Editing a minibinder against an ester cyclase

A valine in a loop of the target offers a binder both a nonpolar side chain to lean on and a backbone to hydrogen bond with. The target is an ester cyclase from the Terrabacteria group, possibly one domain of a larger protein, and the binder is a helical miniprotein of 75 residues. Nothing here is measured: structures and outcomes alike are computed predictions.

Target sequence: MPVPPSPFLRPPHPHSSPRRRGMTDVKDSATRFIRAFNAHDENALRVLNHPSGTFEAPGGIKLRGQDAIGYTMTWLKACPDSKLTVRNELISGPWVVDEVTFEGTHQGPLEGPAGTIPATGKKLVVKAVLITRYENELAIESRVCFDQVDLLTQLGVMPTLATATV

Starting binder: SRALRRAVLFLYHWQRAGAAIQRIARNGKGPDYRRDVRRALFGLRQMRRYADMDVQRRMYRAQRAFFLRAVREAR

The predicted pose of the binder on its target:
Amino acid sequence: MPVPPSPFLRPPHPHSSPRRRGMTDVKDSATRFIRAFNAHDENALRVLNHPSGTFEAPGGIKLRGQDAIGYTMTWLKACPDSKLTVRNELISGPWVVDEVTFEGTHQGPLEGPAGTIPATGKKLVVKAVLITRYENELAIESRVCFDQVDLLTQLGVMPTLATATV
Amino acid sequence: SRALRRAVLFLYHWQRAGAAIQRIARNGKGPDYRRDVRRALFGLRQMRRYADMDVQRRMYRAQRAFFLRAVREAR
């Protein structure tokens, strides 16, 4: 396996504390992920993921390595106009938590392990939480949390949960 | 509600049919082929039965097409 050029080998900032520098590194990594997602840039997304990285998503999805990038690409292909907007970002040591809004139009097939949801034309607005642990500026443990019923309802696969349910 | 229950059953059978079809595509005409064909056909029939909504009917047709392709290509 070829060793890529390492953007992670930077000279230490002369006045940085280890804690401040580490915090800056994870924040930079999280920002690069959001930018790569919004650019729909598969190669940029792949470079940010640790080769042994794990990824979890709703419905018991657990993926490793490059399969995690495939999950992201499924969404980018299904919604070619999609973007993430960061509403809030919390950093704790190697962890970054991004509260985001995903917006996109379901214009392509959404392919998953159970099959394909054909393009519906529905406009999706999904609030999600991205939780990532970084190691050497690479995502080594990641998960996304969002309301699957809300998503399926927006797609027209589930009926709208009715009103007067008091 | 009845509508919600039916949608859940649709999605359940979509997942079960999908799993069987993927095994056919992956394994071809191996030892489990006939079982997987039966499971896929049952799941497809149940999806059709519970497909009350336009998107669900389109999902059924896509799953049926996936099944036919997997069977055609099985070795």

Every residue numbered above 100 belongs to the target, and all others named here belong to the binder. The valine is Val157, in a loop running from Gly156 to Pro159, and a second stretch, Pro113 to Thr120, supplies most of the remaining site. The binder meets both with its first and third helices. Each step edits the working design, meaning the best design so far, and is compared with it.

We begin with R58A and F66R in the third helix. Arg58 hydrogen bonds to the target's Ala119 backbone, while Phe66 has no stable contact. With these edits, the binder is predicted to bind more tightly, and both are kept. Ala58 only grazes Pro118, and Gln22 loses its bond to Pro113, but Arg66 bonds to the Ala114 backbone and rests on Gly115. That gain may outweigh the losses, though neither edit is tested alone.

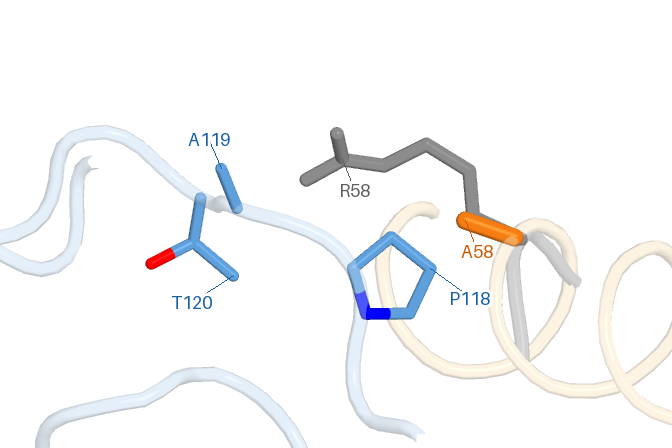
R58A near target Pro118, Ala119 and Thr120, with the old side chain gray, the new one orange and target residues blue. Here and below, any dashes link polar atoms that lie close in one sampled model; the description keeps to bonds found in a majority of the models.

Step two combines L4Y, V8T, Q15R and M59Q. Leu4 touches Leu161, Val8 grazes Met158, Gln15 meets Ala114, and Met59 lies against Ile117 and Val157. The variant is expected to be far less able to bind and is dropped. It cannot be placed reliably on the target, perhaps because several nonpolar side chains become more polar at once.

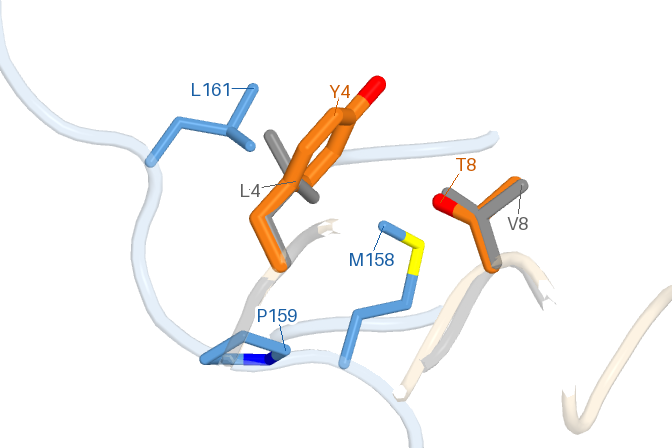
L4Y and V8T overlaid on the earlier pose, near target Met158, Pro159 and Leu161.

Step three makes L11M, Q15E, G18N and Q56R. Leu11 sits against Val157 and Met158, Gln15 and more faintly Gly18 touch Ala114, and Gln56 bonds to the Val157 backbone. Following these edits, the target is predicted to be bound far worse, so the working design stands. No dependable complex emerges to explain why, although disturbing the contacts around Val157 is a plausible cause.

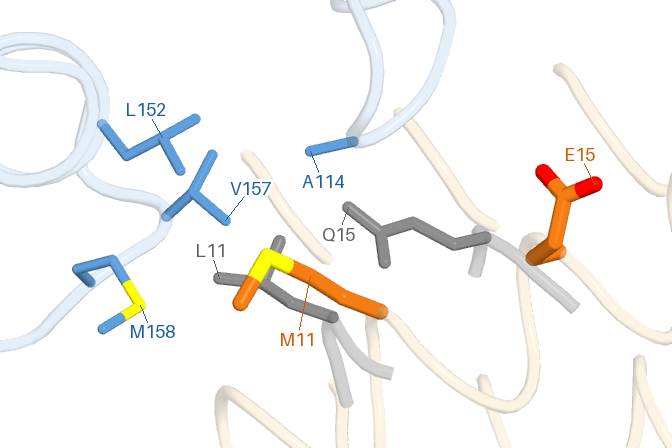
L11M and Q15E near target Ala114, Val157 and Met158.

Step four pairs L4F with A58L. Leu4 contacts Leu161, and Ala58 just reaches Pro118. In the model this binder holds the target more loosely, and the pair is discarded. Phe4 touches Met158 as well as Leu161, while Leu58 still only brushes Pro118. These contacts do not explain the decline; touching more of the target need not help.

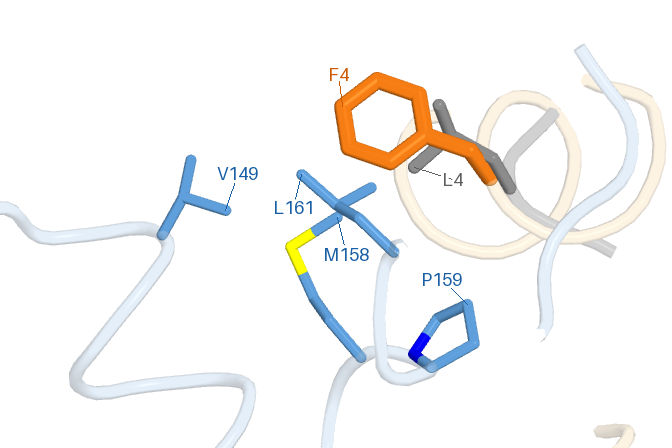
L4F near target Met158, Pro159 and Leu161.

Step five makes M59L and R66Y. Met59 spans Ile117 and Val157, and Arg66 engages Ala114 and Gly115. The edits are expected to leave the binder much less able to bind, and neither is kept. The bound arrangement is now uncertain. Branched leucine may not reach as methionine does, or tyrosine may fail to replace arginine's backbone bond.

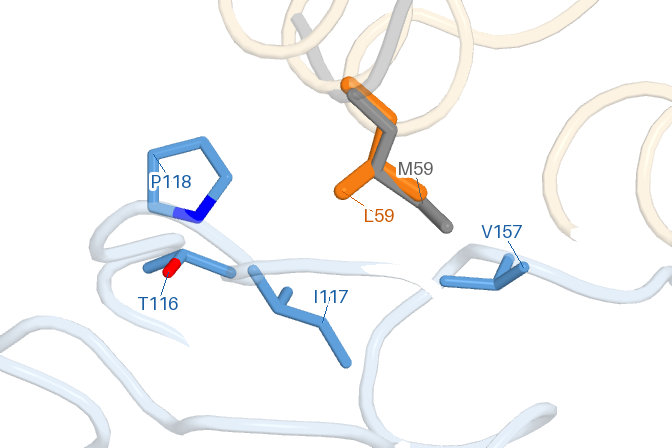
M59L near target Ile117, Pro118 and Val157.

Step six makes A7F and M53D. Ala7 lies against Met158 and Pro159, and Met53, in a binder loop, touches these and Gly156. Afterward, predicted binding is far worse than for the working design, which stays. With no trustworthy placement, we can only infer that phenylalanine crowds a tight spot or that aspartate's charge suits this nonpolar patch poorly.

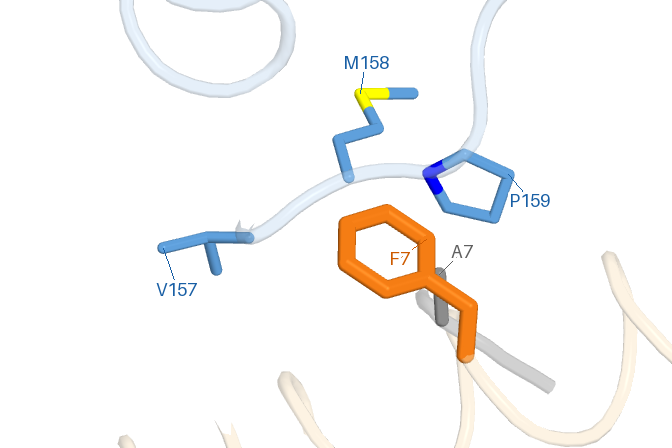
A7F near target Val157, Met158 and Pro159.

Step seven makes G18K and R66F. Gly18 skims Ala114, while Arg66 bonds to that residue's backbone and leans on Gly115. This binder is predicted to bind far more loosely and is set aside. Its position on the target is unresolved. Restoring phenylalanine removes a hydrogen bond donor, and lysine may need room that glycine does not.

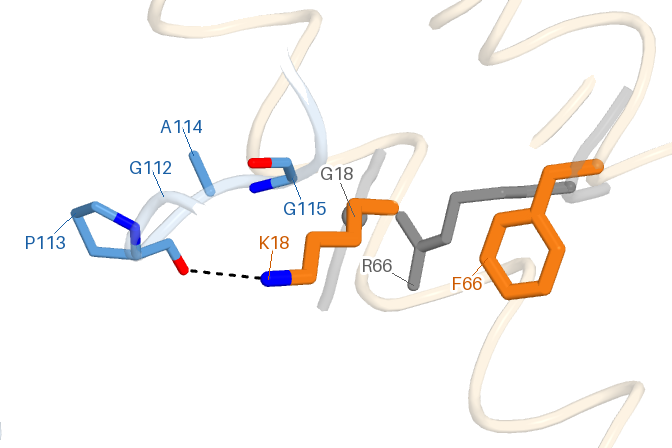
G18K and R66F near target Pro113, Ala114 and Gly115.

Step eight makes V8M and M53S. Val8 grazes Met158, and Met53 covers Gly156, Met158 and Pro159. The variant is expected to be better able to bind and becomes the working design. Met8 remains peripheral, Ser53 hydrogen bonds to the Gly156 backbone, and Ala58 settles onto Pro118. Serine's short hydroxyl suits an accessible loop backbone and is the likelier contributor, though the edits are not separated.

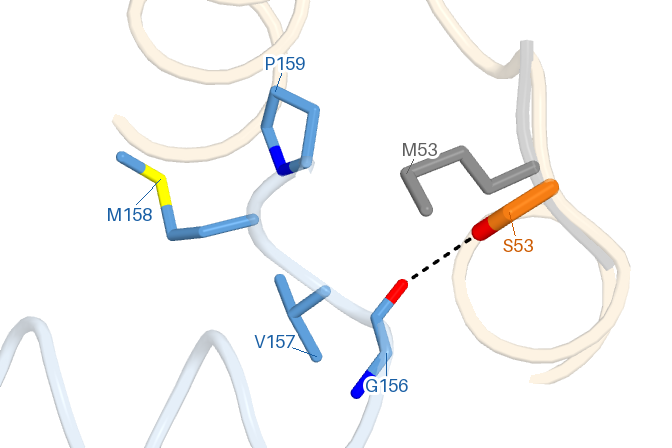
M53S near target Gly156, Met158 and Pro159.

Step nine makes W14F and Q22R. Trp14 lies across Ala114, Gly115 and Ile117, and Gln22 lightly touches Pro113. Following these edits, the target is predicted to be bound about as well as before, and the working design is unchanged. Phe14 keeps Ala114 and Gly115 but loses Ile117, while Arg22 rests on Pro113 and bonds to its backbone. A loss and a gain may cancel, or both may matter little.

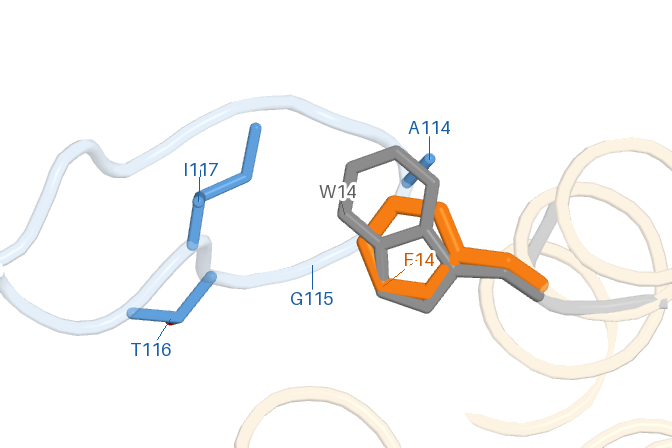
W14F near target Ala114, Gly115 and Ile117.

Step ten makes L11P and S53K. Leu11 contacts Val157 and Met158, and Ser53 bonds to Gly156. The modelled binder holds the target far more loosely, so both edits are dropped. Pro11 keeps only Met158, and Lys53 loses the backbone bond. Phe10 now meets Val157, but Ala7 leaves Met158 and Arg66 leaves Gly115. Proline lacks the amide hydrogen a helix relies on, so distortion of the first helix may contribute.

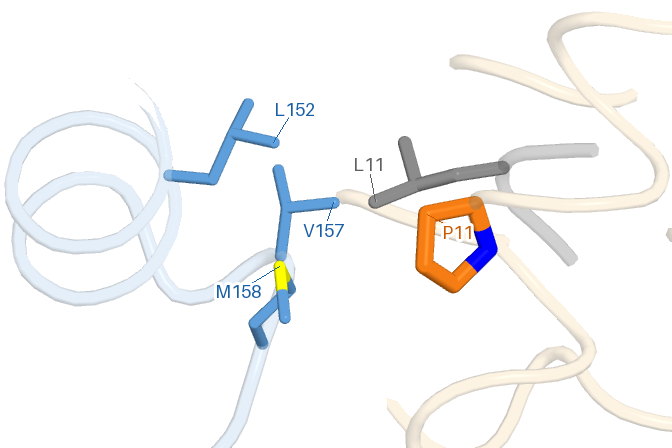
L11P near target Leu152, Val157 and Met158.

Step eleven combines A3N, A7W, Q15R and A62K. Ala3 touches Pro159, Ala7 touches Met158, Gln15 meets Ala114, and Ala62 skims Thr116 and Pro118. This variant is expected to be far less able to bind and is rejected. The prediction settles on no clear complex. The alanines may allow a close approach that larger side chains obstruct.

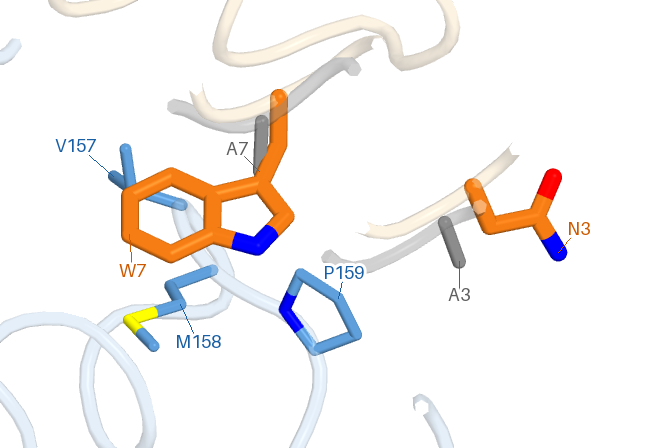
A7W and A3N near target Val157, Met158 and Pro159.

Step twelve combines W14S, G18Y, A62V and Q63V. Trp14 covers Ala114, Gly115 and Ile117, Gly18 grazes Ala114, Ala62 brushes Thr116 and Pro118, and Gln63 bonds to the Ala114 backbone. After these edits, computed binding is far worse, and none is kept. Ser14 bonds to Ala114, Tyr18 meets Gly115, Val62 stays marginal and Val63 loses contact. Arg66 trades Gly115 for a salt bridge with Glu111 and a bond to Thr116, while Val55 leaves Val157 and Ala58 leaves Pro118. The new polar contacts apparently cannot repay the lost packing.

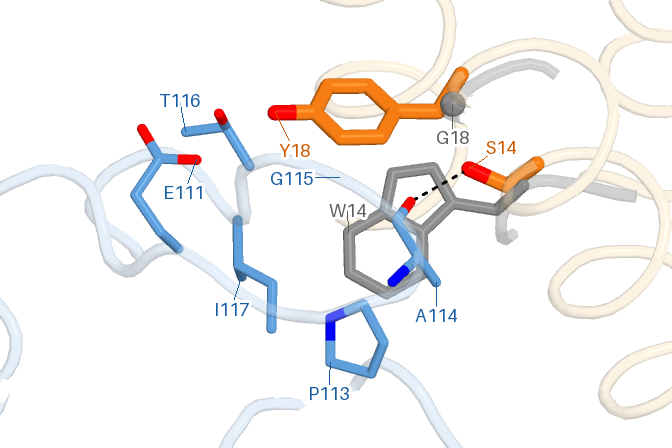
W14S and G18Y near target Ala114, Gly115 and Ile117.

Step thirteen combines G18V, Q22M, Q63F and R66Q. Gly18 and Gln22 lightly touch Ala114 and Pro113 respectively, Gln63 bonds to Ala114, and Arg66 rests on Gly115. The binder is predicted to bind much more loosely, so the working design stands. No reliable contacts can be read, but added nonpolar bulk may be a poor match for the backbone exposed here.

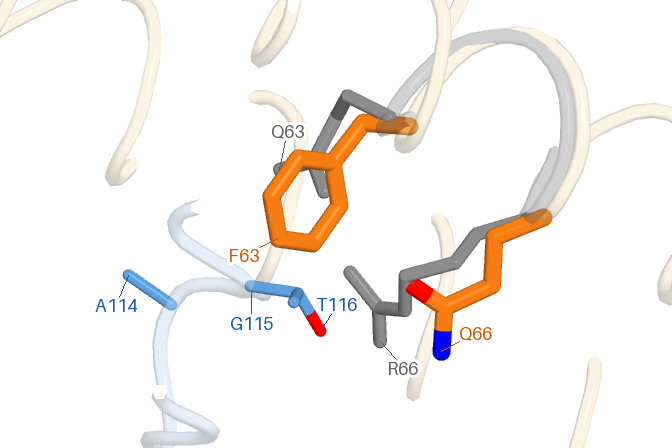
Q63F and R66Q overlaid on the earlier pose, near target Ala114, Gly115 and Thr116.

Step fourteen makes A7Q and M59Y. Ala7 sits against Met158, and Met59 against Ile117 and Val157. The edits are expected to leave the binder far less able to bind and are discarded. No convincing bound position is found. Both enlarge side chains already in contact with the target, so either could cause crowding.

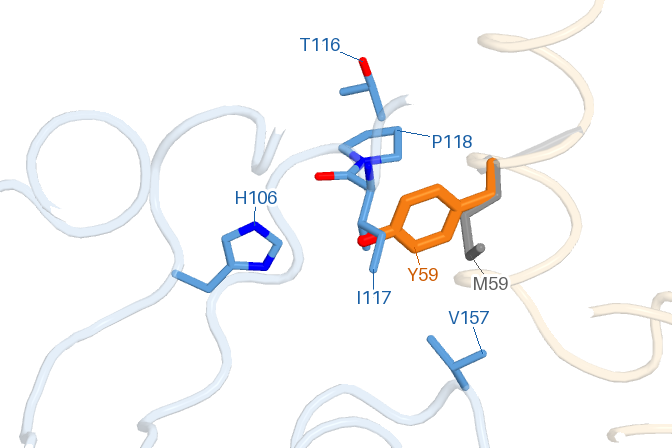
M59Y overlaid on the earlier pose, near target Ile117, Pro118 and Val157.

Step fifteen combines Y12K, Q22R, V55A and R57K. Tyr12 and Arg57 have no lasting target contact, Gln22 grazes Pro113, and Val55 contacts Thr120, Gly156 and Val157. Following these edits, the target is predicted to be bound better, and all four enter the working design. Arg22 bonds to the Pro113 backbone, Ala55 touches its neighbors only lightly, and neither lysine engages the target. The new bond may help, but Q22R brings no net gain alongside W14F, and the smaller residue at 55 may also let the helix seat better.

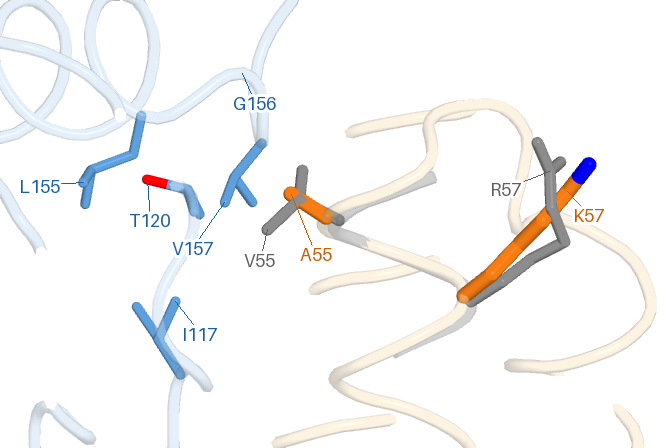
V55A and R57K near target Thr120, Gly156 and Val157.

Step sixteen makes M8K and Q63Y. Met8 by now has no stable contact, and Gln63 bonds to the Ala114 backbone. This binder is modelled as binding far more loosely and is dropped. Lys8 stays off the target, while Tyr63 bonds to the Thr116 backbone instead. Trp14, Ala55 and Met59 gain contacts, but Ala7, Ala58 and Arg66 lose their packing. The larger ring may shift the whole binder, though a cost from Lys8 cannot be excluded.

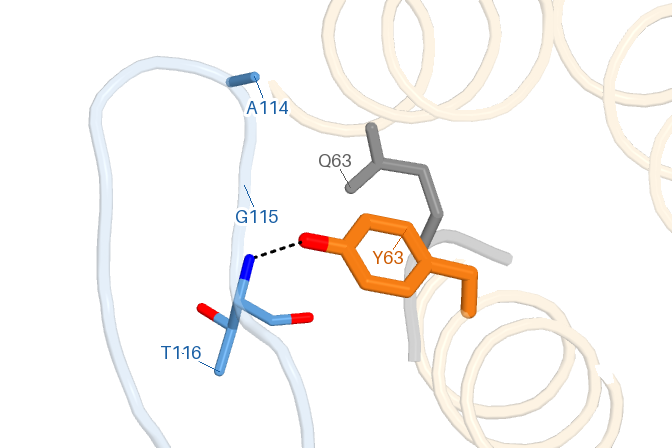
Q63Y near target Ala114, Gly115 and Thr116.

Step seventeen makes Q56N and M59Y. Gln56 lies against Val157 and bonds to its backbone, and Met59 bridges Ile117 and Val157. The variant is expected to be far less able to bind and is not kept. It has no well-defined placement. Asparagine may be too short to make the bond, and tyrosine too bulky for methionine's space.

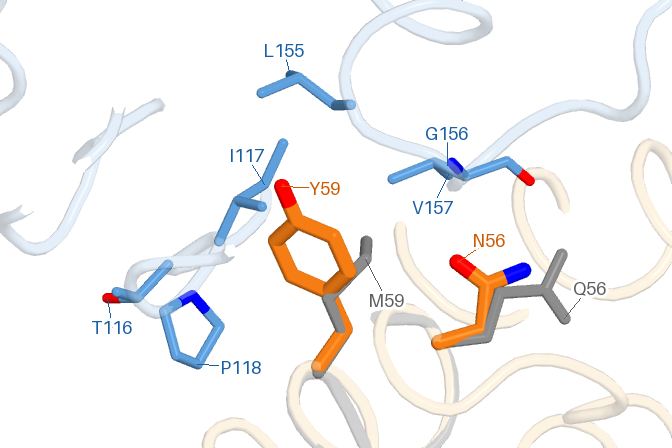
M59Y and Q56N overlaid on the earlier pose, near target Ile117, Gly156 and Val157.

The best design overall is the one from step fifteen, predicted to bind far better than the start and with a confidently modelled interface. It carries V8M, Y12K, Q22R, M53S, V55A, R57K, R58A and F66R.

Final binder: SRALRRAMLFLKHWQRAGAAIRRIARNGKGPDYRRDVRRALFGLRQMRRYADSDAQKAMYRAQRARFLRAVREAR

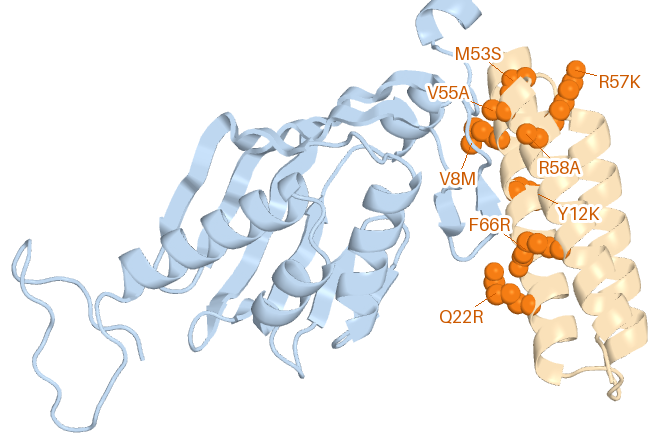
The final complex, with the target pale blue, the binder pale orange and side chains that differ from the start as orange spheres.

The predictions favor a nonpolar center built around the target's Val157, Met158 and Ile117. The binder supplies Leu11, a flexible Met59 and an aromatic ring at 14, where tryptophan is retained and phenylalanine appears tolerated alongside Arg22. Small side chains are favored around this center: Ala3 against Pro159, Ala7 against Met158, Ala58 and Ala62 against Pro118, and Ala55 near Gly156.

They also favor polar side chains that reach the target's backbone: Arg22 to Pro113, Ser53 to Gly156, Gln56 to Val157 and Gln63 to Ala114. Gln15 lies against Ala114, and Arg66 against Gly115.

The predictions disfavor variants with larger residues at 7 or 18, proline at 11, serine at 14, a charge at 53, or replacements for Gln15, Gln56, Met59, Gln63 or Arg66. Because every step changes several residues together, each of these is a warning drawn from combinations, and the cost of any single edit remains an inference.